User: The target is nucleotide pyrophosphohydrolase from a Candidatus Bathyarchaeota archaeon.

Target sequence: MSTLNEAKDKVIELAKRFGWGISREHVATKIFYAIIELGEAGDAWKHRDDKGWLKQELNIVTEEELTEHVAEELIDTIFYCLNGLYCLDPDLDVDKAFDRKWRINLERGRAYVDDREGSMPASHVE

Starting minibinder: GKSIRFDVRIIDKDGNEVDEFTLDLRKGGIFNASRTYRYRMKGLDDEIYTLIVDMTVYDEDDPDDVDSVFRMVEDINPKIRLKLNR

Predicted complex (target, then binder):
């Protein structure tokens, strides 16, 4: 079973093995690369119905290849985010931070639902 | 609202600047920025470069109102790190 703390440890093991920066001065670098990887995921996904573009730009021919590519880019984003969290604070309990944020968001969403008088149309949410 | 701009310089092993470009998340969005970065990395050789990135956070309604500028410097090999740490 893999927790966020365990995932972070695996990412840092790789960083140590290949000599990538893991100290606080490298926080900005990890943010930069997380943005680049996220942009790659979105670029591929926005062209999901453009077979010519996918083949020319990414050498993607099948739906399975597209799914794998987007997933890999999202995983790379997560790798940089976890590395960035370690750079920011190597003692951070990532699972606890995640659960705290989850609870905050749950309470915020509940307040939104409680304030509504009946259903809200999908276009209204947008 | 706020936006992010990256001013990128690429220095080869001999100390020569071989490329410079801007990735502005306001213009063309994050997707165009990543595509531009990918194209510039594809044009490089299989060797070590120094990547210098200056990150600016600015007000979209007043681009001269800069909140912060950070510089990051990283040695890269675009052919080795492409899959994991581009």
């Amino acid at each position: 079973m893999s927790t966020l703390n365990e995932a972070k440890d695996k990412v840092i093991e790789l960083a140590k093995r290949f000599g990538w920066g893991i100290s606080r001065e490298h926080v900005a670098t990890k943010i930069f690369y997380a943005i680049i990887e996220l942009g790659e995921a979105g670029d591929a996904w926005k062209h999901r119905d453009d077979k010519g573009w996918l083949k020319q730009e990414l050498n993607i021919v099948t739906e399975e290849e597209l799914t794998e590519h987007v997933a890999e880019e999202l995983i790379d984003t997560i790798f940089y985010c976890l590395n960035g969290l370690y750079c920011l604070d190597p003692d951070l309990d990532v699972d606890k931070a995640f659960d705290r944020k989850w609870r905050i968001n749950l309470e915020r969403g509940r307040a939104y639902v409680d304030d509504r008088e009946g259903s809200m149309p999908a276009s209204h949410v947008e | 609202g706020k936006s992010i701009r990256f001013d990128v310089r690429i220095i080869d092993k001999d100390g020569n600047e071989v490329d410079e470009f801007t990735l502005d998340l306001r213009k063309g969005g994050i997707f165009n920025a990543s595509r531009t970065y990918r194209y510039r990395m594809k044009g490089l050789d299989d060797e070590i470069y120094t990547l210098i990135v200056d990150m600016t956070v600015y007000d979209e309604d007043d681009p001269d109102d800069v909140d912060s500028v950070f510089r990051m410097v990283e040695d890269i090999n675009p052919k080795i790190r492409l899959k994991l740490n581009r």

Model: All structures and binding changes here are computed predictions, not measurements.

User: The first trial swaps F to M at position 31 and S to L at position 34. Claim: this variant binds better than the starting design, our reference. Agree or disagree?

Model: Disagree; it is predicted to bind far worse. In the reference, the binder's helix lays F31 across target G39, G42, D43 and K46, while its S34 nestles against target I36, G39 and E40, hydrogen bonding to the I36 backbone. The variant has no reliable placement. Leucine may crowd serine's spot, but neither swap is isolated.

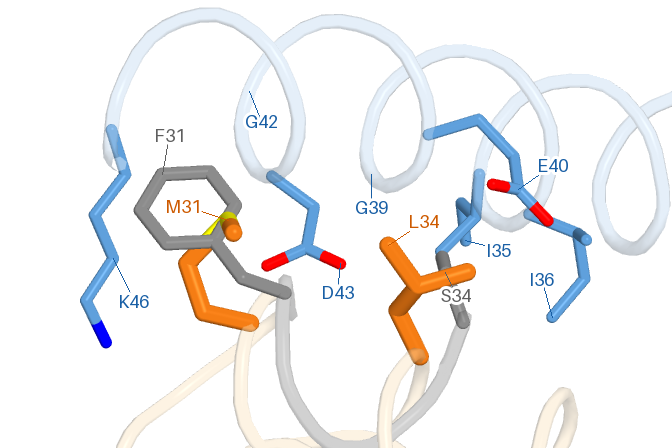
Swaps F to M at position 31 and S to L at position 34 near target I36, G39 and D43, with old side chains gray, new ones orange and target residues blue. Throughout, dashed lines are the polar contacts of just the one model drawn; the text goes by what most predictions agree on, which may be fewer bonds.

User: Is binding worse or better with M to T at position 72 and L to I at position 84?

Model: Worse, by prediction. Binder M72, on the fourth strand, covers target A28, T29 and F32, and the binder's loop residue L84 meets target W20. Shorter threonine might lose that nonpolar coverage, though the variant's docking is too uncertain to tell.

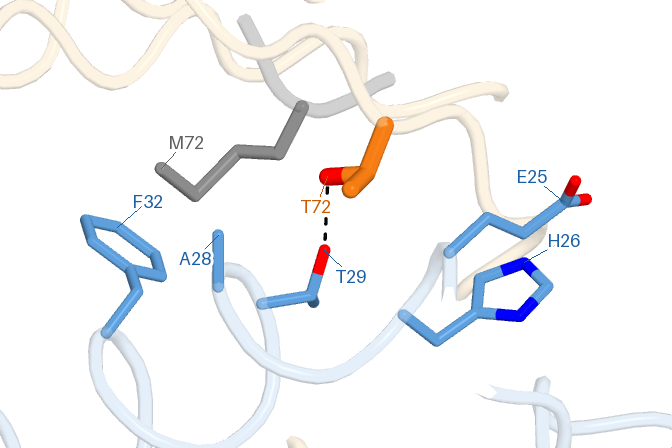
M to T at position 72, near target A28, T29 and F32.

User: If we introduce R to K at position 81 and N to D at position 85, should we expect improvement?

Model: No, expect no meaningful change, so the reference stays. Of these binder loop residues, only R81 grazes the target, at W20 and Y33. Neither replacement makes a lasting contact.

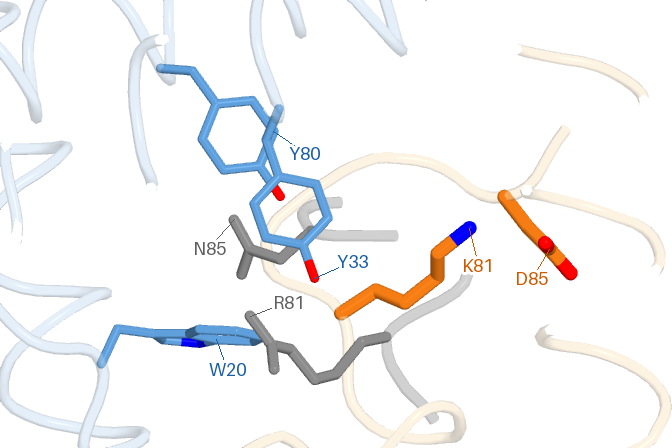
R to K at position 81 and N to D at position 85, with target W20, Y33 and Y80.

User: With R to A at position 38 and L to M at position 84, does it bind less or more avidly?

Model: Less avidly, as modelled. The binder's helical R38 forms salt bridges with target E40 and E57, which alanine cannot supply. That is a plausible cause, but the loop residue against target W20 changes too, and no dependable pose emerges.

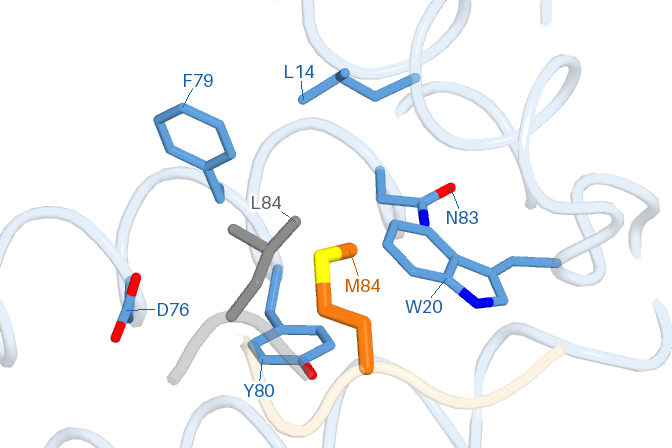
L to M at position 84, overlaid on the reference pose near target W20, D76 and Y80.

User: Claim: F to Q at position 31 with S to K at position 34 beats the reference. Agree or disagree?

Model: Disagree; predicted binding is far worse. Both binder positions lie against the target helix around G39. Lysine is probably too long for serine's space, although the unsettled pose and paired swaps leave that unproven.

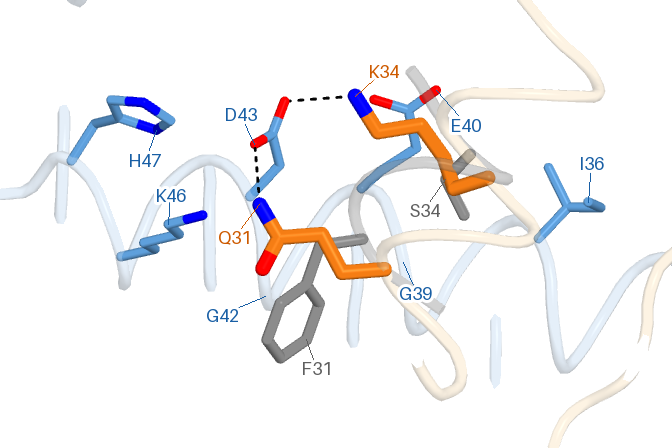
F to Q at position 31 and S to K at position 34, near target G39, E40 and D43.

User: Is binding worse or better with S to F at position 34 alone?

Model: It is predicted to be worse. The new contacts are unclear, but phenylalanine lacks serine's hydroxyl for bonding to the target I36 backbone, and its ring probably obstructs the helices' close approach.

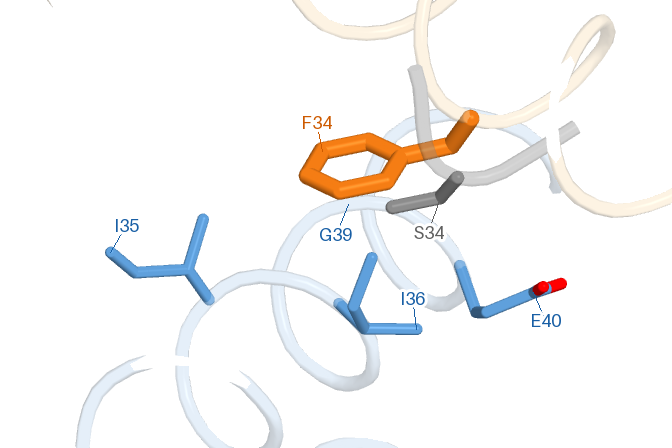
S to F at position 34, near target I36, G39 and E40.

User: Should we expect improvement from F to A at position 31?

Model: Yes, improvement is expected, and this becomes the reference. The old ring spans target G39, G42, D43 and K46, whereas alanine touches just D43. Binder R35 now also rests against D43, its salt bridge partner. Removing bulk from this charged patch may let the helix seat better.

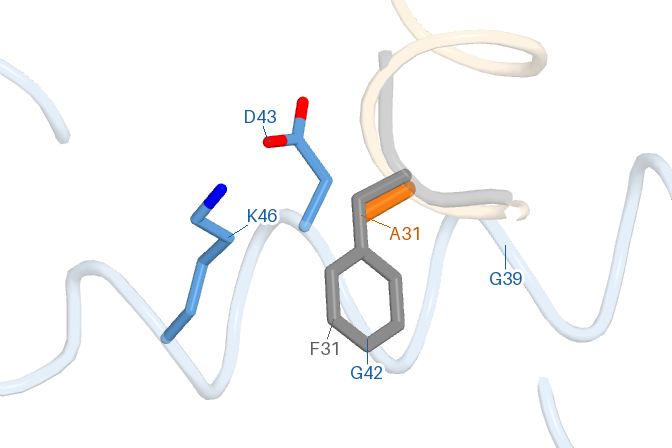
F to A at position 31, near target G39, G42, D43 and K46.

User: Does a variant with M to E at position 72 and R to N at position 81 bind less or more avidly?

Model: Less avidly, in the prediction. Binder E72 still meets target A28 and T29, adding a hydrogen bond to T29, but loses methionine's contact with target F32. Position 81 has no stable contact either way, suggesting that the cost lies in giving up nonpolar packing for a charge.

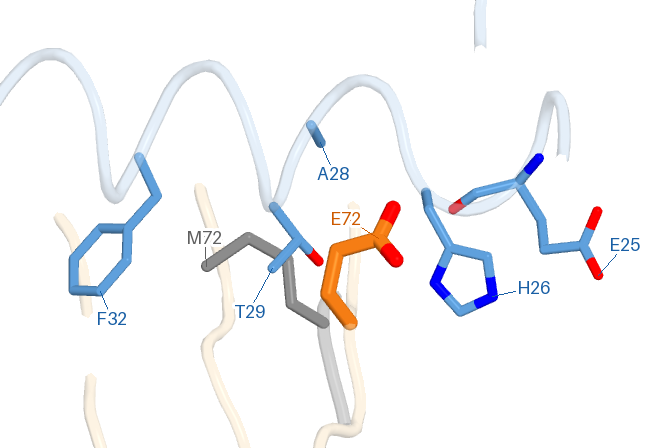
M to E at position 72, near target A28, T29 and F32.

User: Claim: L to F at position 23 with R to P at position 81 makes a better binder. Agree or disagree?

Model: Disagree; computed binding is far worse, with no trustworthy pose. Binder L23, on the second strand, sits against target F32. A larger ring may not fit there, or proline may distort the binder's loop; this trial cannot separate the two.

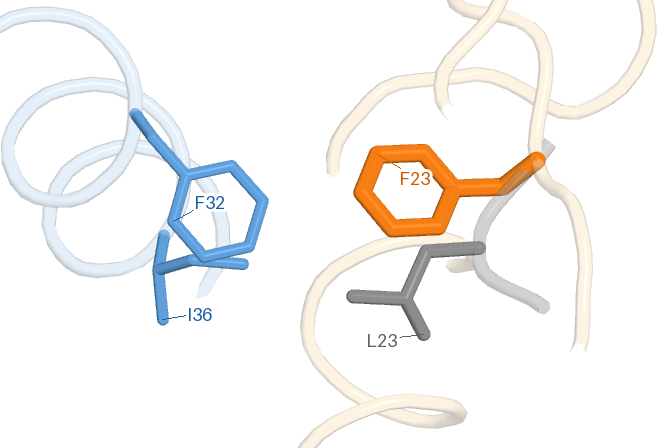
L to F at position 23, near target F32 and I36.

User: Is binding worse or better with I to M at position 30 and R to Y at position 38?

Model: Worse, as modelled. On the binder's helix, I30 touches target I35, L38 and G39, while methionine keeps only L38. Binder R38 bridges to target E40, D43 and E57; tyrosine instead leans on I36 and E40 and hydrogen bonds to E37. A neutral ring seems a poor match for this acidic patch, though both swaps may contribute.

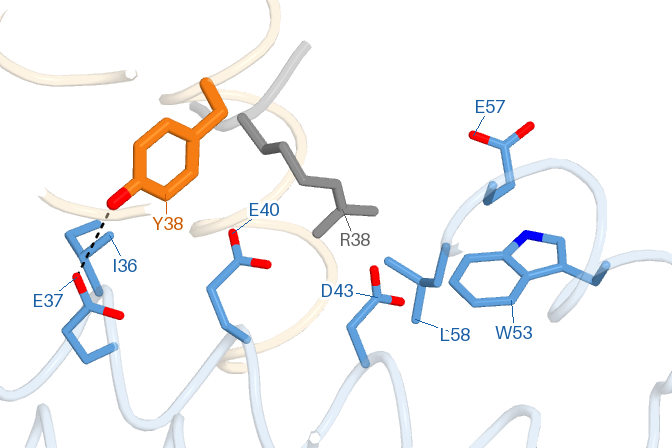
R to Y at position 38, near target E37, E40, D43 and E57.

User: If we introduce I to S at position 30 and K to L at position 42, should the binder improve?

Model: No, expect a decline. Serine gives up isoleucine's hold on target I35 and L38 and only brushes G39. Further along the binder's helix, position 42 loses just a glancing contact with target E57, so the missing hydrophobic side chain at 30 is the likelier cause.

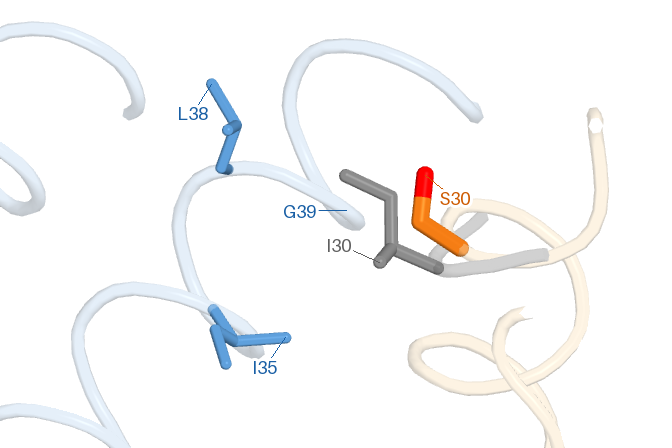
I to S at position 30, near target I35, L38 and G39.

User: With M to F at position 55 and L to A at position 84, is binding less or more avid?

Model: More avid, by prediction, and both swaps join the reference. Binder M55, on the third strand, has no consistent target contact, but phenylalanine reaches target A28 and F32. Binder F70 also gains contact with A28. Position 84 merely shifts from skimming target W20 to skimming D76, so added aromatic packing is the probable explanation, though it is not isolated.

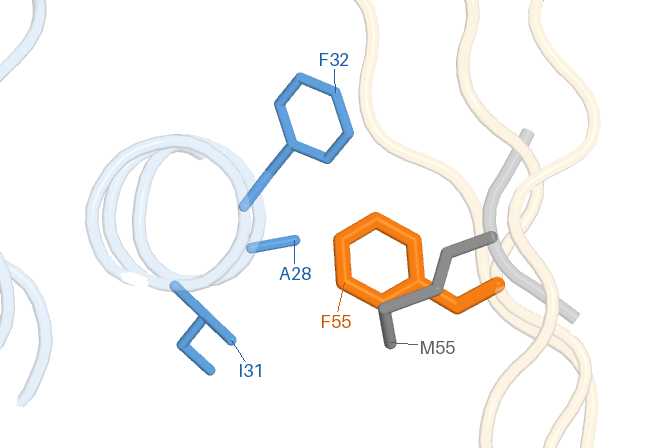
M to F at position 55, near target A28, I31 and F32.

User: Claim: S to Y at position 34 improves on the reference. Agree or disagree?

Model: Disagree; it is predicted to bind far worse. Tyrosine meets target G39, E40 and D43 and hydrogen bonds to E40, but the bond to the target I36 backbone disappears. Binder I30 also loses target I35, and binder R38 loses its bridge to target E40. Bulk here appears to pry neighbouring contacts apart.

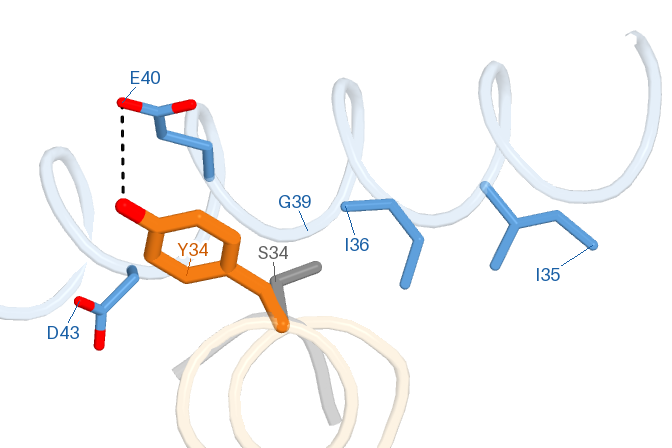
S to Y at position 34, near target I36, G39, E40 and D43.

User: Is binding worse or better with F to I at position 6 and Y to K at position 39?

Model: The prediction is worse. On the binder's first strand, F6 covers target F32 and I35, while isoleucine reaches only F32. On its helix, lysine replaces tyrosine's hydrogen bond to target E57 with a salt bridge. Binder F55 also loses target A28, and binder E74 its hydrogen bonds to target H26 and T29. These losses apparently outweigh the gains.

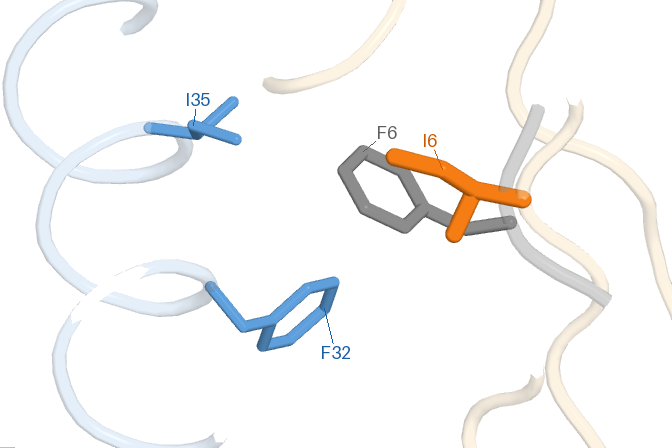
F to I at position 6, near target F32 and I35.

User: Should we expect improvement from P to E at position 63 and L to I at position 82?

Model: No, expect about the same binding, and the reference stands. Both are binder loop positions, and 63 engages the target in neither form. Isoleucine at 82 retains contact with target W20, while a backbone hydrogen bond to target Y80 goes without evident cost.

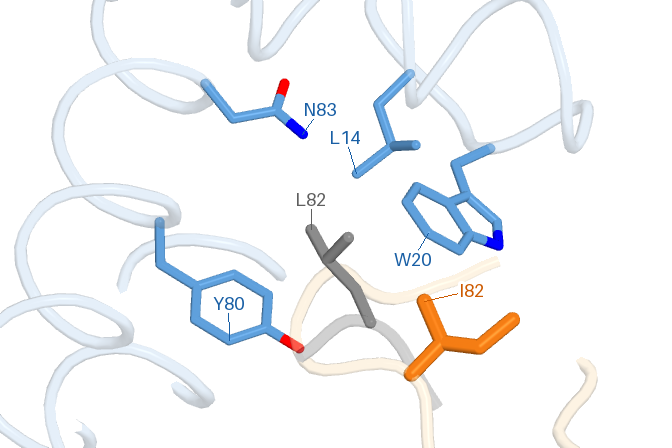
L to I at position 82, near target W20 and Y80.

User: With E to D at position 74 and R to T at position 86, does it bind less or more avidly?

Model: More avidly, as computed, and both swaps enter the reference. On the binder's fourth strand, E74 hydrogen bonds to target H26 and T29. Shorter aspartate stays against T29 and now touches and hydrogen bonds to target Y33. That ring also gains binder L51 and loses binder Y37. Threonine at 86 drops a faint contact with target W20. The rearrangement around Y33 may explain the gain, but neither swap is tested alone.

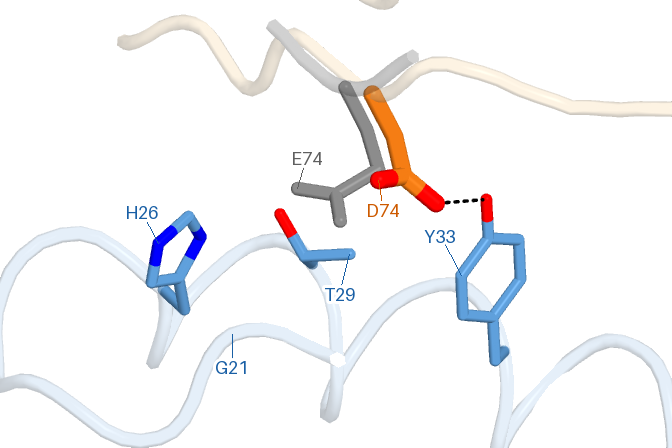
E to D at position 74, near target H26, T29 and Y33.

User: Claim: R to F at position 71 gives a better binder. Agree or disagree?

Model: Disagree; modelled binding is far worse. Binder R71, on the fourth strand, has no persistent target contact, and the variant cannot be placed reliably. The contacts do not explain this result.

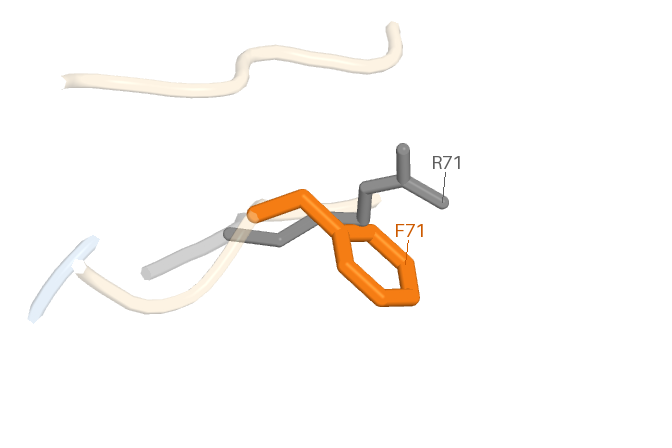
R to F at position 71, overlaid on the reference pose, with no target residue close enough to draw.

User: Is binding worse or better with I to K at position 76?

Model: Worse, in the prediction. On the binder's fourth strand, I76 lightly touches target Y33. Lysine meets target W20 instead, and binder R81 stops resting on Y33, so disturbed packing around that ring may be responsible.

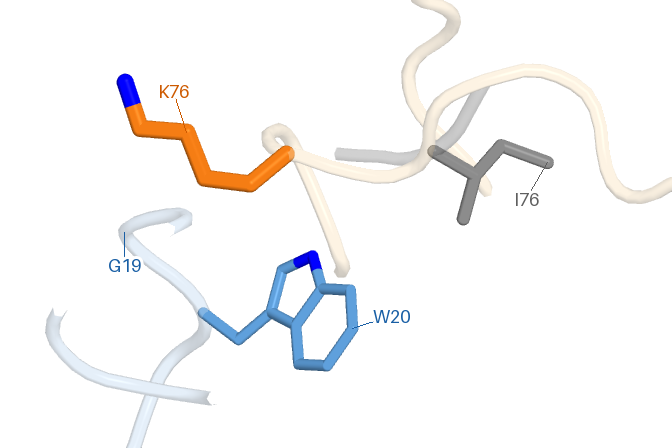
I to K at position 76, with the reference binder overlaid on the new pose near target G19 and W20.

User: Which design is best overall?

Model: The current reference, predicted to bind far better than the start, with a confidently modelled interface. It carries F to A at position 31, M to F at position 55, E to D at position 74, L to A at position 84 and R to T at position 86.

Final sequence: GKSIRFDVRIIDKDGNEVDEFTLDLRKGGIANASRTYRYRMKGLDDEIYTLIVDFTVYDEDDPDDVDSVFRMVDDINPKIRLKANT

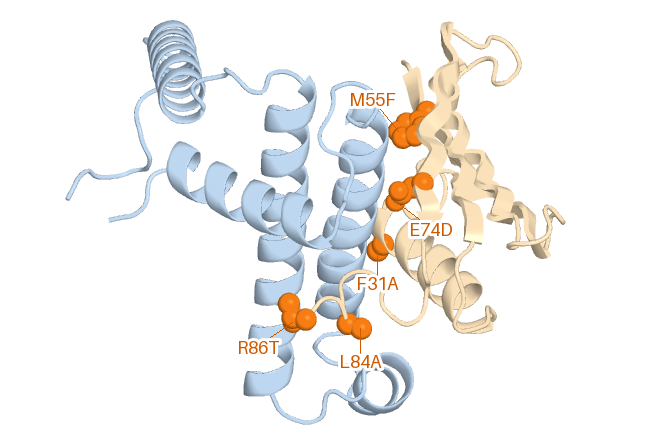
The whole final complex, with the target pale blue, the binder pale orange and side chains that differ from the start as orange spheres.

User: What does this target want from a binder?

Model: The predictions favor hydrophobic cover around target F32, supplied by binder F6, L23, Y37, V53, F55 and M72, with binder I30 against target I35 and L38. Where the helices meet, they favor small binder residues: alanine at 31 and a hydrogen-bonding serine at 34. The target's acidic E40, D43 and E57 suit the binder's positive arginines at 35 and 38. Around target Y33, the favored arrangement has binder L51, R81 and a short acidic side chain at 74.

They argue against bulk at binder position 34, phenylalanine at 71 and lysine at 76. Paired swaps also caution, less directly, against shrinking 6, enlarging 23, neutralizing 38, or making 30 or 72 polar.